The surface that the binder covers on its target, an archaeal SRPBCC family protein, is a helical stretch with adjoining loops and strands, where hydrophobic side chains lie beside lysines and arginines. The binder is a 69-residue, three-helix minibinder.

Target sequence: MKLTRWAGEAAHPHLDGAPTQAAFVPFTVEASRTVPHPLAEVWAVLDGFSDVGGWSSSIHRSWAEDASPTGGIGAQRGCELMPGRTVFEEIVAYEPRASMQIDVYRSIGLPITSMTSVYRVEAEGPNSTRVSGHASLELNLPPVLLKALQTRLDAKLSERIEQAFADLETEVLRRATSA

Starting design: NNQYEFLLYLYTPEELIDLLEDAYRILEAMERRADAAAEGDTEEARAARREFARFKRIFRDLLRMVRAL

The two are predicted to dock like this:
């Protein structure tokens, strides 16, 4: 073991980071799911950008921000996750029926420095769609908490994305059986 | 304190207790390494001890709050 003084030093392994120094490491997660529905139907749910609170179990409510487009690049939504905890998101890259990139540009009551998510859809057949997501998240938290979270947050975020894709499948089915 | 309450959005109280206990153990390991590496009673060593004491109080209080749920 190095006889390294604590203060002013950040070194790998992350156990060597000083609590008084920001040792910031972005979290990245990926998830995917095969949804037994046509791509157009799966995409239509994602493409209803401000309606996400109507189908995602992780979002208490959502709304479109005033004066933003209803879809495509520049579309903005507010997502209340719990009372006093809101993220505001914008589509910053968009390929119809293929992908969208969503950035958090504002948050209330959450220690988010930055967050970007990319969602993709790809047909596996006429009634089968692969949906996938990749997210990168930077948090403004004390280094010791970030370190503890690093062993657990990736798995939890993956579970959340996987749950969102399960909710997406349920909503696609609901719309198909209501039409 | 309240700034960490968002973790209950991600974790059950049981999971959060486990996470916070792990954070506390990591903090103690960091403290032990810092104490072992200290080259005497310097201002840097005293500042580090104050920071460890501050974080220990924060995590202890947070654990108390979550356990009361």

Edits always refer to the binder. Residues numbered above 69 belong to the target, and lower-numbered target residues are identified as such. At the start, binder helix 1 covers Leu110, Pro111 and Leu141, helix 2 sets acidic side chains against Arg152 and Lys156, and helix 3 meets Pro142, Val144 and Leu145.

Each trial modifies the current lead, initially the starting design. All structures, gains, losses and neutral effects described here are computed rather than measured.

## Trial 1: Positions 7, 18 and 59

With Leu7Phe, Asp18Glu and Phe59Val, predicted binding deteriorates relative to the current lead. Beforehand, Leu7 in helix 1 grazes Leu145 and Leu149, Asp18 in helix 2 forms a salt bridge with Arg152, and Phe59 in helix 3 covers Val144 and Leu145. The variant cannot be placed reliably on the target, so its contacts offer no explanation.

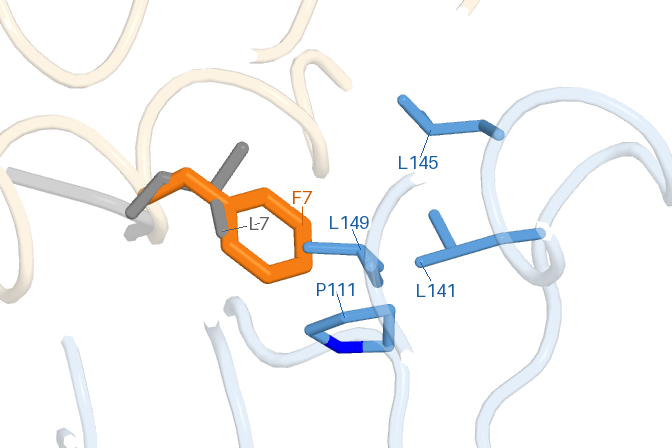
Leu7Phe, with the old side chain gray, the new one orange, and target Pro111, Leu141, Leu145 and Leu149 blue. Only one of the repeated predictions is pictured each time, with dashes for its possible hydrogen bonds; the text counts only contacts that most of the models share.

## Trial 2: Positions 10 and 59

Leu10Ala with Phe59Val appears detrimental to predicted binding. Leu10, in helix 1, lightly touches Leu153, Lys156 and Arg160. Both edits remove hydrophobic surface, but the resulting pose is uncertain and neither can be blamed alone.

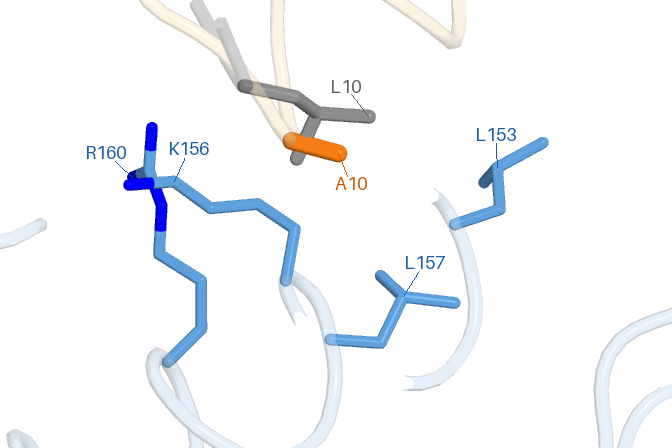
Leu10Ala beside target Leu153, Lys156, Leu157 and Arg160.

## Trial 3: Positions 2, 3 and 30

Predicted binding by the Asn2Glu, Gln3Val and Met30Tyr variant far surpasses that of the current lead, which it replaces. In helix 1, position 2 trades a backbone hydrogen bond to Arg85 for packing against Gly109 and Leu110, and Val3 reaches Leu141, whereas glutamine had no steady partner. In helix 2, position 30 moves from target Trp6 and Val144 to target Ala18 and Pro19.

The binder shifts, bringing Phe6 onto Leu139 and taking Tyr4 off Leu141, Pro142 and Leu145. A nonpolar valine plausibly suits Leu141, although the credit cannot be divided among the edits.

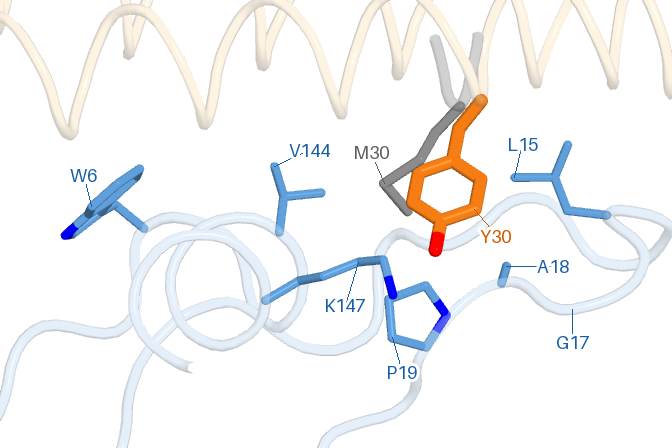
Met30Tyr among target Trp6, Ala18, Pro19 and Val144.

## Trial 4: Position 59

With Phe59Ile, modelled binding persists essentially unchanged, and the current lead stays. Phe59 rests on target Trp6 in this lead, while isoleucine meets Val144 and Leu145. One hydrophobic contact seems to compensate for another, suggesting that the ring is dispensable here.

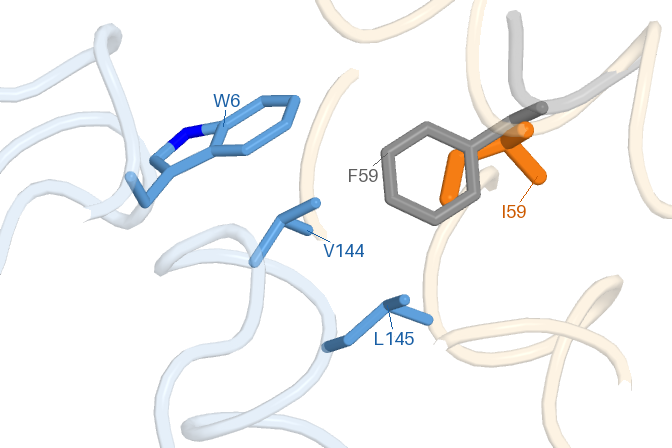
Phe59Ile beside target Trp6, Val144 and Leu145.

## Trial 5: Position 26

Ile26Lys appears beneficial to predicted binding and is carried forward. This helix 2 isoleucine lies against Val144, Lys147 and Ala148, of which lysine keeps only Ala148. The pose adjusts so that Val3 meets Pro111, Ala23 meets Ala148 and Leu27 meets Leu145. Since the edited residue itself loses contact, the benefit may come from this reseating, which a flexible, unbranched side chain could permit.

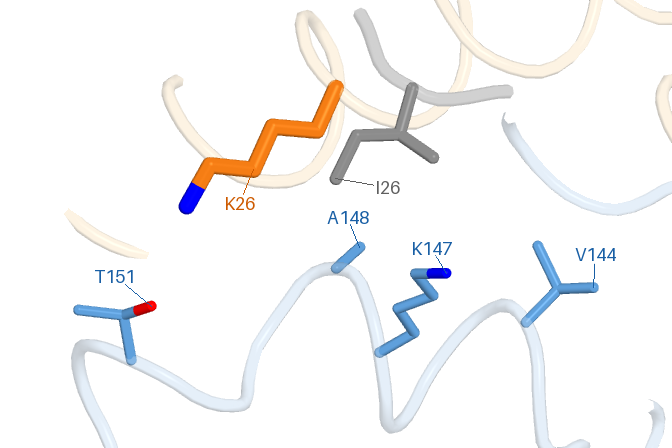
Ile26Lys beside target Val144, Lys147, Ala148 and Thr151.

## Trial 6: Position 18

Computed binding by the Asp18Lys variant trails far behind that of the current lead. The salt bridge from Asp18 to Arg152 disappears, lysine finds no lasting partner, and the binder moves. Placing a positive charge opposite arginine probably turns attraction into repulsion.

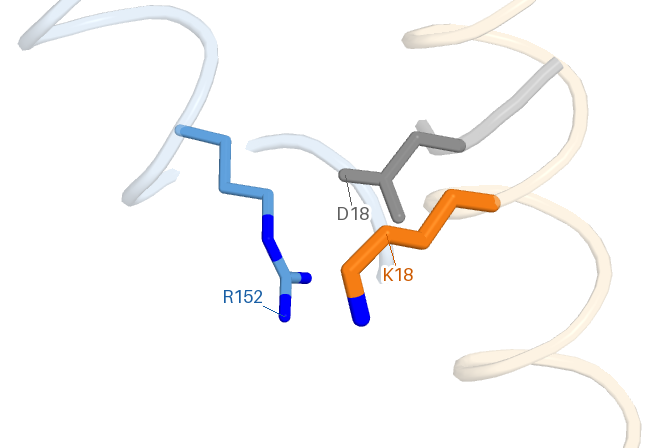
Asp18Lys with target Arg152.

## Trial 7: Position 51

With Glu51Leu, predicted binding deteriorates sharply. Glu51, in helix 3, has no stable target contact, whereas leucine reaches target Ala7. In the shifted pose, Asp18 loses its salt bridge to Arg152 and Val3 leaves Pro111. The added hydrophobic surface may draw the binder into a less favorable position.

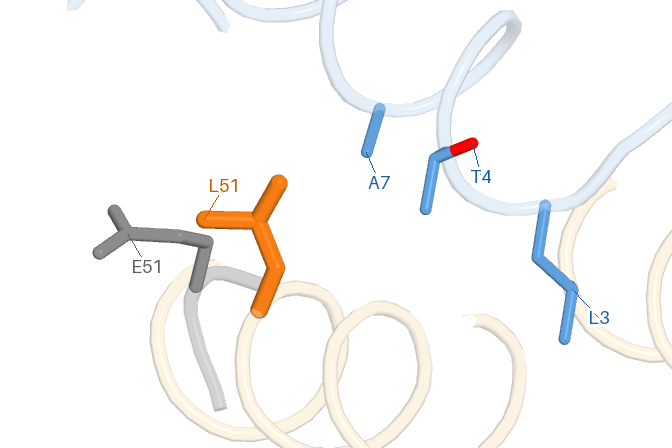
Glu51Leu near target Leu3, Thr4 and Ala7.

## Trial 8: Position 27

Leu27Phe appears detrimental to modelled binding. Leu27, in helix 2, sits against Leu145, but phenylalanine lies against target Trp6 and Val144. The binder moves and again loses the Asp18 salt bridge, suggesting that the ring is too bulky for the space leucine occupies.

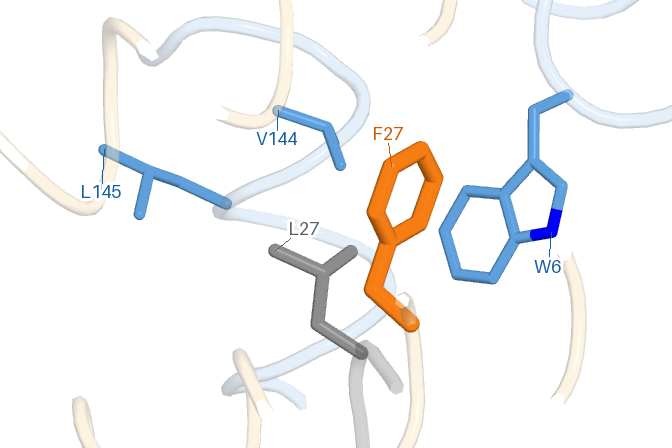
Leu27Phe beside target Trp6, Val144 and Leu145.

## Trial 9: Position 55

Predicted binding by the Phe55Ala variant surpasses that of the current lead, and the edit is kept. Phe55, in helix 3, covers Pro142, Val144 and Leu145, while alanine only brushes the latter pair. Ile58 now reaches Pro142, and Leu27 moves from Leu145 to Val144. Removing the ring may let neighboring side chains settle more comfortably on this patch.

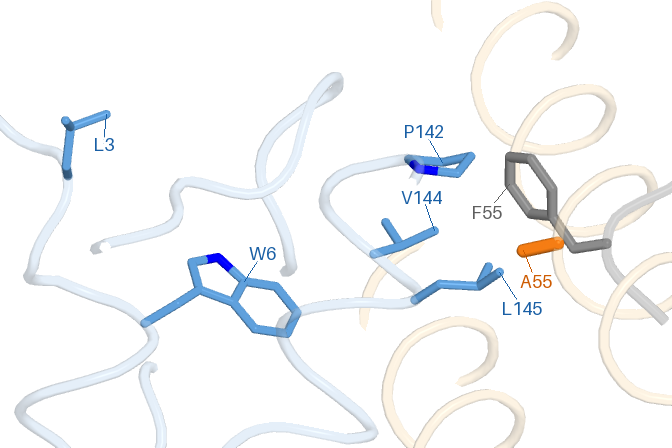
Phe55Ala near target Pro142, Val144 and Leu145.

## Trial 10: Positions 11 and 26

With Tyr11Glu and Lys26Trp, computed binding deteriorates greatly. Tyr11, in the loop after helix 1, hydrogen-bonds to the Arg152 backbone and lies against Leu153 and Lys156; glutamate retains only Lys156. Trp26 adds target Pro13 and Lys147 to its Ala148 contact, but the pose changes, breaking the Tyr9 hydrogen bond to Arg160 and the Asp18 salt bridge. Either the lost tyrosine or the added bulk could be responsible.

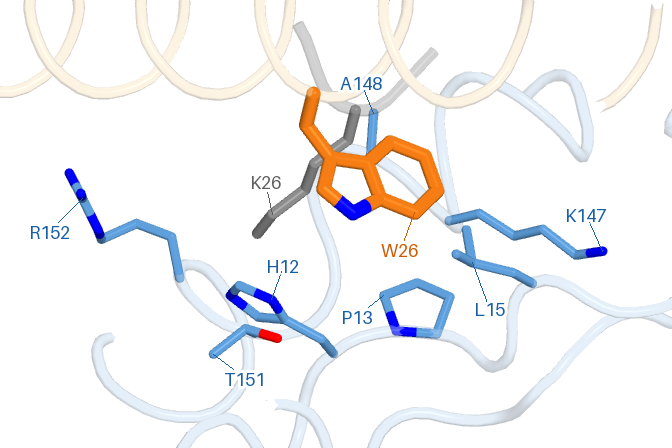
Lys26Trp among target Pro13, Lys147, Ala148 and Arg152.

## Trial 11: Position 15

Glu15Asp appears inconsequential for predicted binding and is not adopted. Glu15, in helix 2, forms a salt bridge with Lys156, whereas the shorter aspartate merely grazes Arg152. That bridge therefore seems to matter little, at least while the negative charge remains.

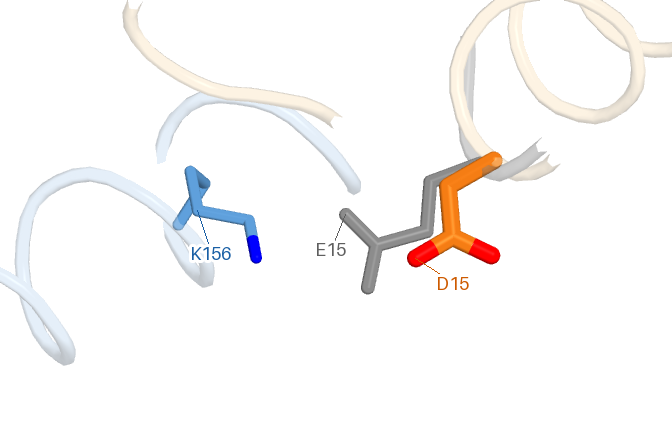
Glu15Asp with target Lys156.

## Trial 12: Positions 23, 27 and 55

Modelled binding by the Ala23Ile, Leu27Phe and Ala55Phe variant falls far short of that of the current lead. Ile23 adds Leu149 to alanine's Ala148 contact, Phe27 keeps Val144, and Phe55 only skims Leu145. The binder shifts, and Lys26 and Tyr30 both leave Ala148. Crowding is a likely cause, consistent with the separate comparisons at positions 27 and 55, though the effect of Ile23 is unresolved.

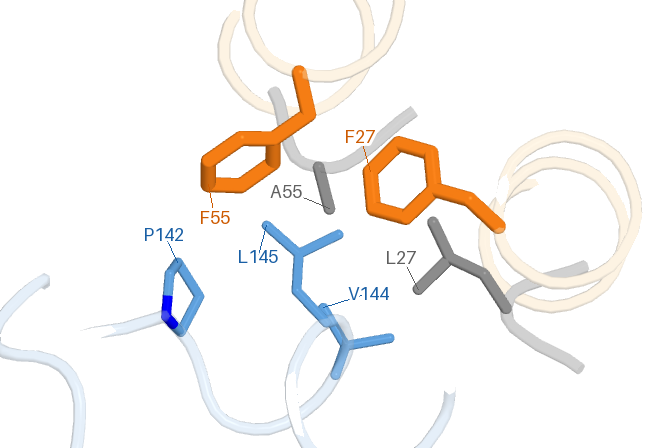
Ala55Phe and Leu27Phe beside target Pro142, Val144 and Leu145.

## Trial 13: Position 10

With Leu10Val, predicted binding deteriorates steeply. In the current lead, Leu10 nestles against Lys156, Leu157 and Arg160; valine touches Leu153 and Lys156 instead. As the pose changes, Tyr9 loses a hydrogen bond to Arg160 and Tyr11 its bond to the Arg152 backbone. Valine is shorter and less suited to a helix, and probably cannot hold this region in place.

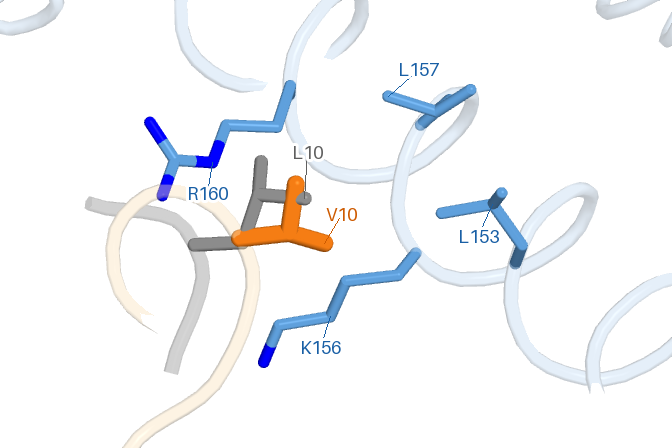
Leu10Val beside target Leu153, Lys156, Leu157 and Arg160.

## Trial 14: Positions 2 and 30

Glu2Ile with Tyr30Gln appears highly detrimental to computed binding. Ile2 keeps Gly109 and Leu110 and adds Pro111. Tyr30, by now against Lys147 and Ala148, gives way to a glutamine without steady contact. The binder moves, parting Val3 from Pro111 and Phe6 from Leu110. Lost packing at position 30, disturbance of helix 1, or both may account for the result.

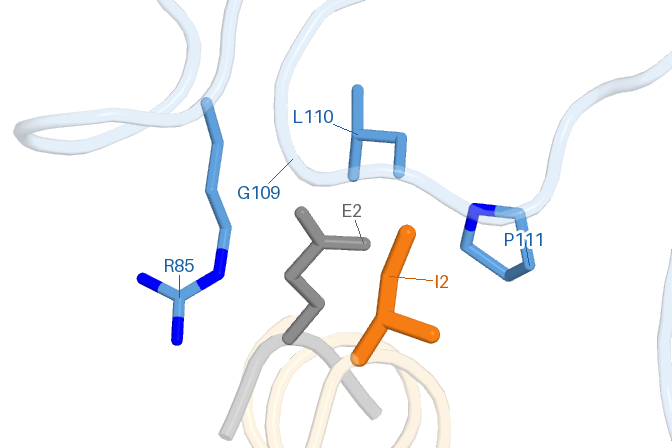
Glu2Ile near target Arg85, Gly109, Leu110 and Pro111.

## Trial 15: Positions 10, 15 and 55

Predicted binding by the Leu10Pro, Glu15Phe and Ala55Ile variant lags far behind that of the current lead. The edits replace the leucine against Leu157, remove the acid paired with Lys156, and add bulk near Val144 and Leu145. No dependable pose emerges. Proline may distort helix 1, but its effect is not isolated.

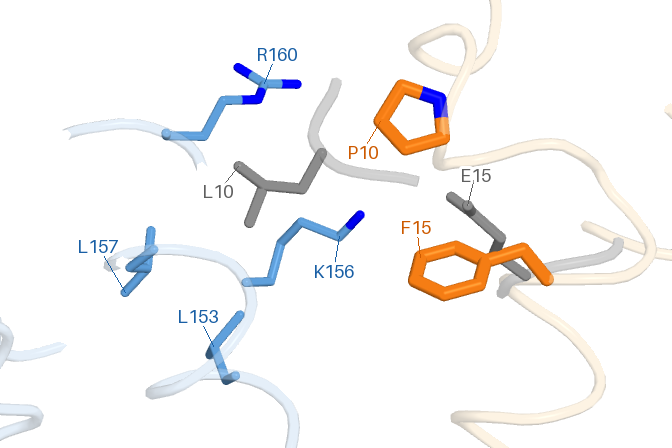
Leu10Pro and Glu15Phe, with the variant laid onto the earlier design's pose, beside target Leu153, Lys156, Leu157 and Arg160.

## Trial 16: Positions 30 and 59

With Tyr30Met and Phe59Val, predicted binding improves greatly, and the variant becomes the current lead. Position 30 keeps Lys147 and exchanges Ala148 for Val144. Phe59 at this stage spans Leu145, Ala148 and Leu149; valine retains only Leu145, while Leu27 gains Leu145 and Ala148.

The slimmer side chains may together make room for Leu27. Both edits seem to depend on context or on their companions, since Phe59Val also occurs in the poorer variants of trials 1 and 2, and Tyr30Met undoes part of trial 3.

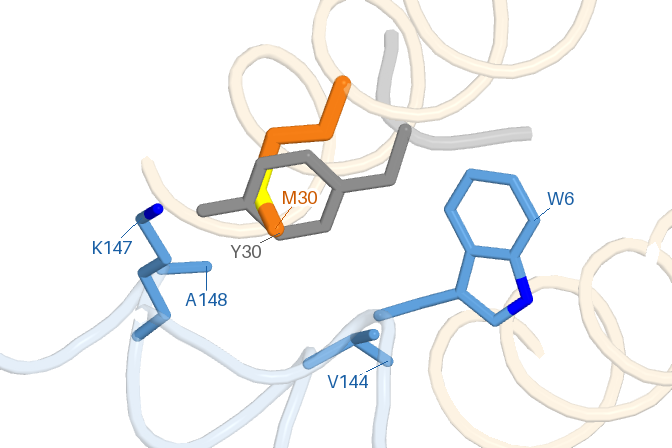
Tyr30Met among target Trp6, Val144, Lys147 and Ala148.

## Trial 17: Positions 6 and 52

Phe6Ile with Phe52Tyr appears strongly detrimental to modelled binding. Phe6, in helix 1, spans Leu110, Pro111 and Leu139, and isoleucine loses Leu110. Position 52, in helix 3, touches Val144 either way. The pose shifts, pulling Glu2 off Gly109 and Leu110 and Val3 off Pro111. These losses point toward the missing ring at position 6, although Tyr52 may contribute.

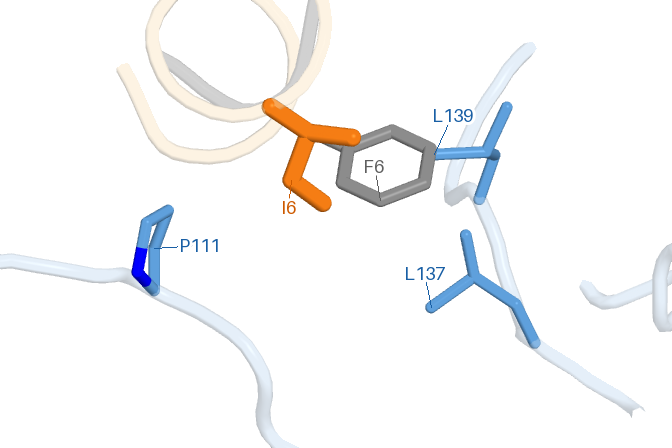
Phe6Ile, with the old binder laid onto the new pose, beside target Pro111, Leu137 and Leu139.

## What the predictions favor

The best design overall is that of trial 16, which is predicted to bind far better than the start and has a confidently modelled interface. It carries Asn2Glu, Gln3Val, Ile26Lys, Phe55Ala and Phe59Val.

Final design: NEVYEFLLYLYTPEELIDLLEDAYRKLEAMERRADAAAEGDTEEARAARREFARAKRIVRDLLRMVRAL

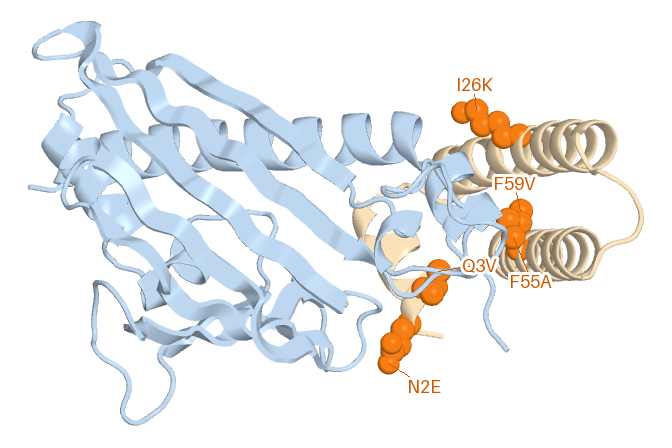
The final complex, with the target pale blue, the binder pale orange, and side chains that differ from the start as orange spheres.

Along binder helix 1, the predictions favor hydrophobic cover for the target patch around Pro111, supplied by Val3 and Phe6 with Glu2 alongside, though these positions vary only in combination. At position 10 they favor leucine, which reaches Leu157, flanked by the hydrogen-bonding Tyr9 and Tyr11. On helix 2 they favor acids facing the target's basic residues, especially Asp18 opposite Arg152, while position 15 accepts either acid.

Around Val144, Leu145 and Ala148, the preferred combination is small or flexible: Lys26, Leu27, Met30, Ala55 and Val59. The predictions argue against a positive charge at position 18, a shortened side chain at 10, leucine at 51, and phenylalanine at 27 or 55, even where the replacement makes new contacts of its own.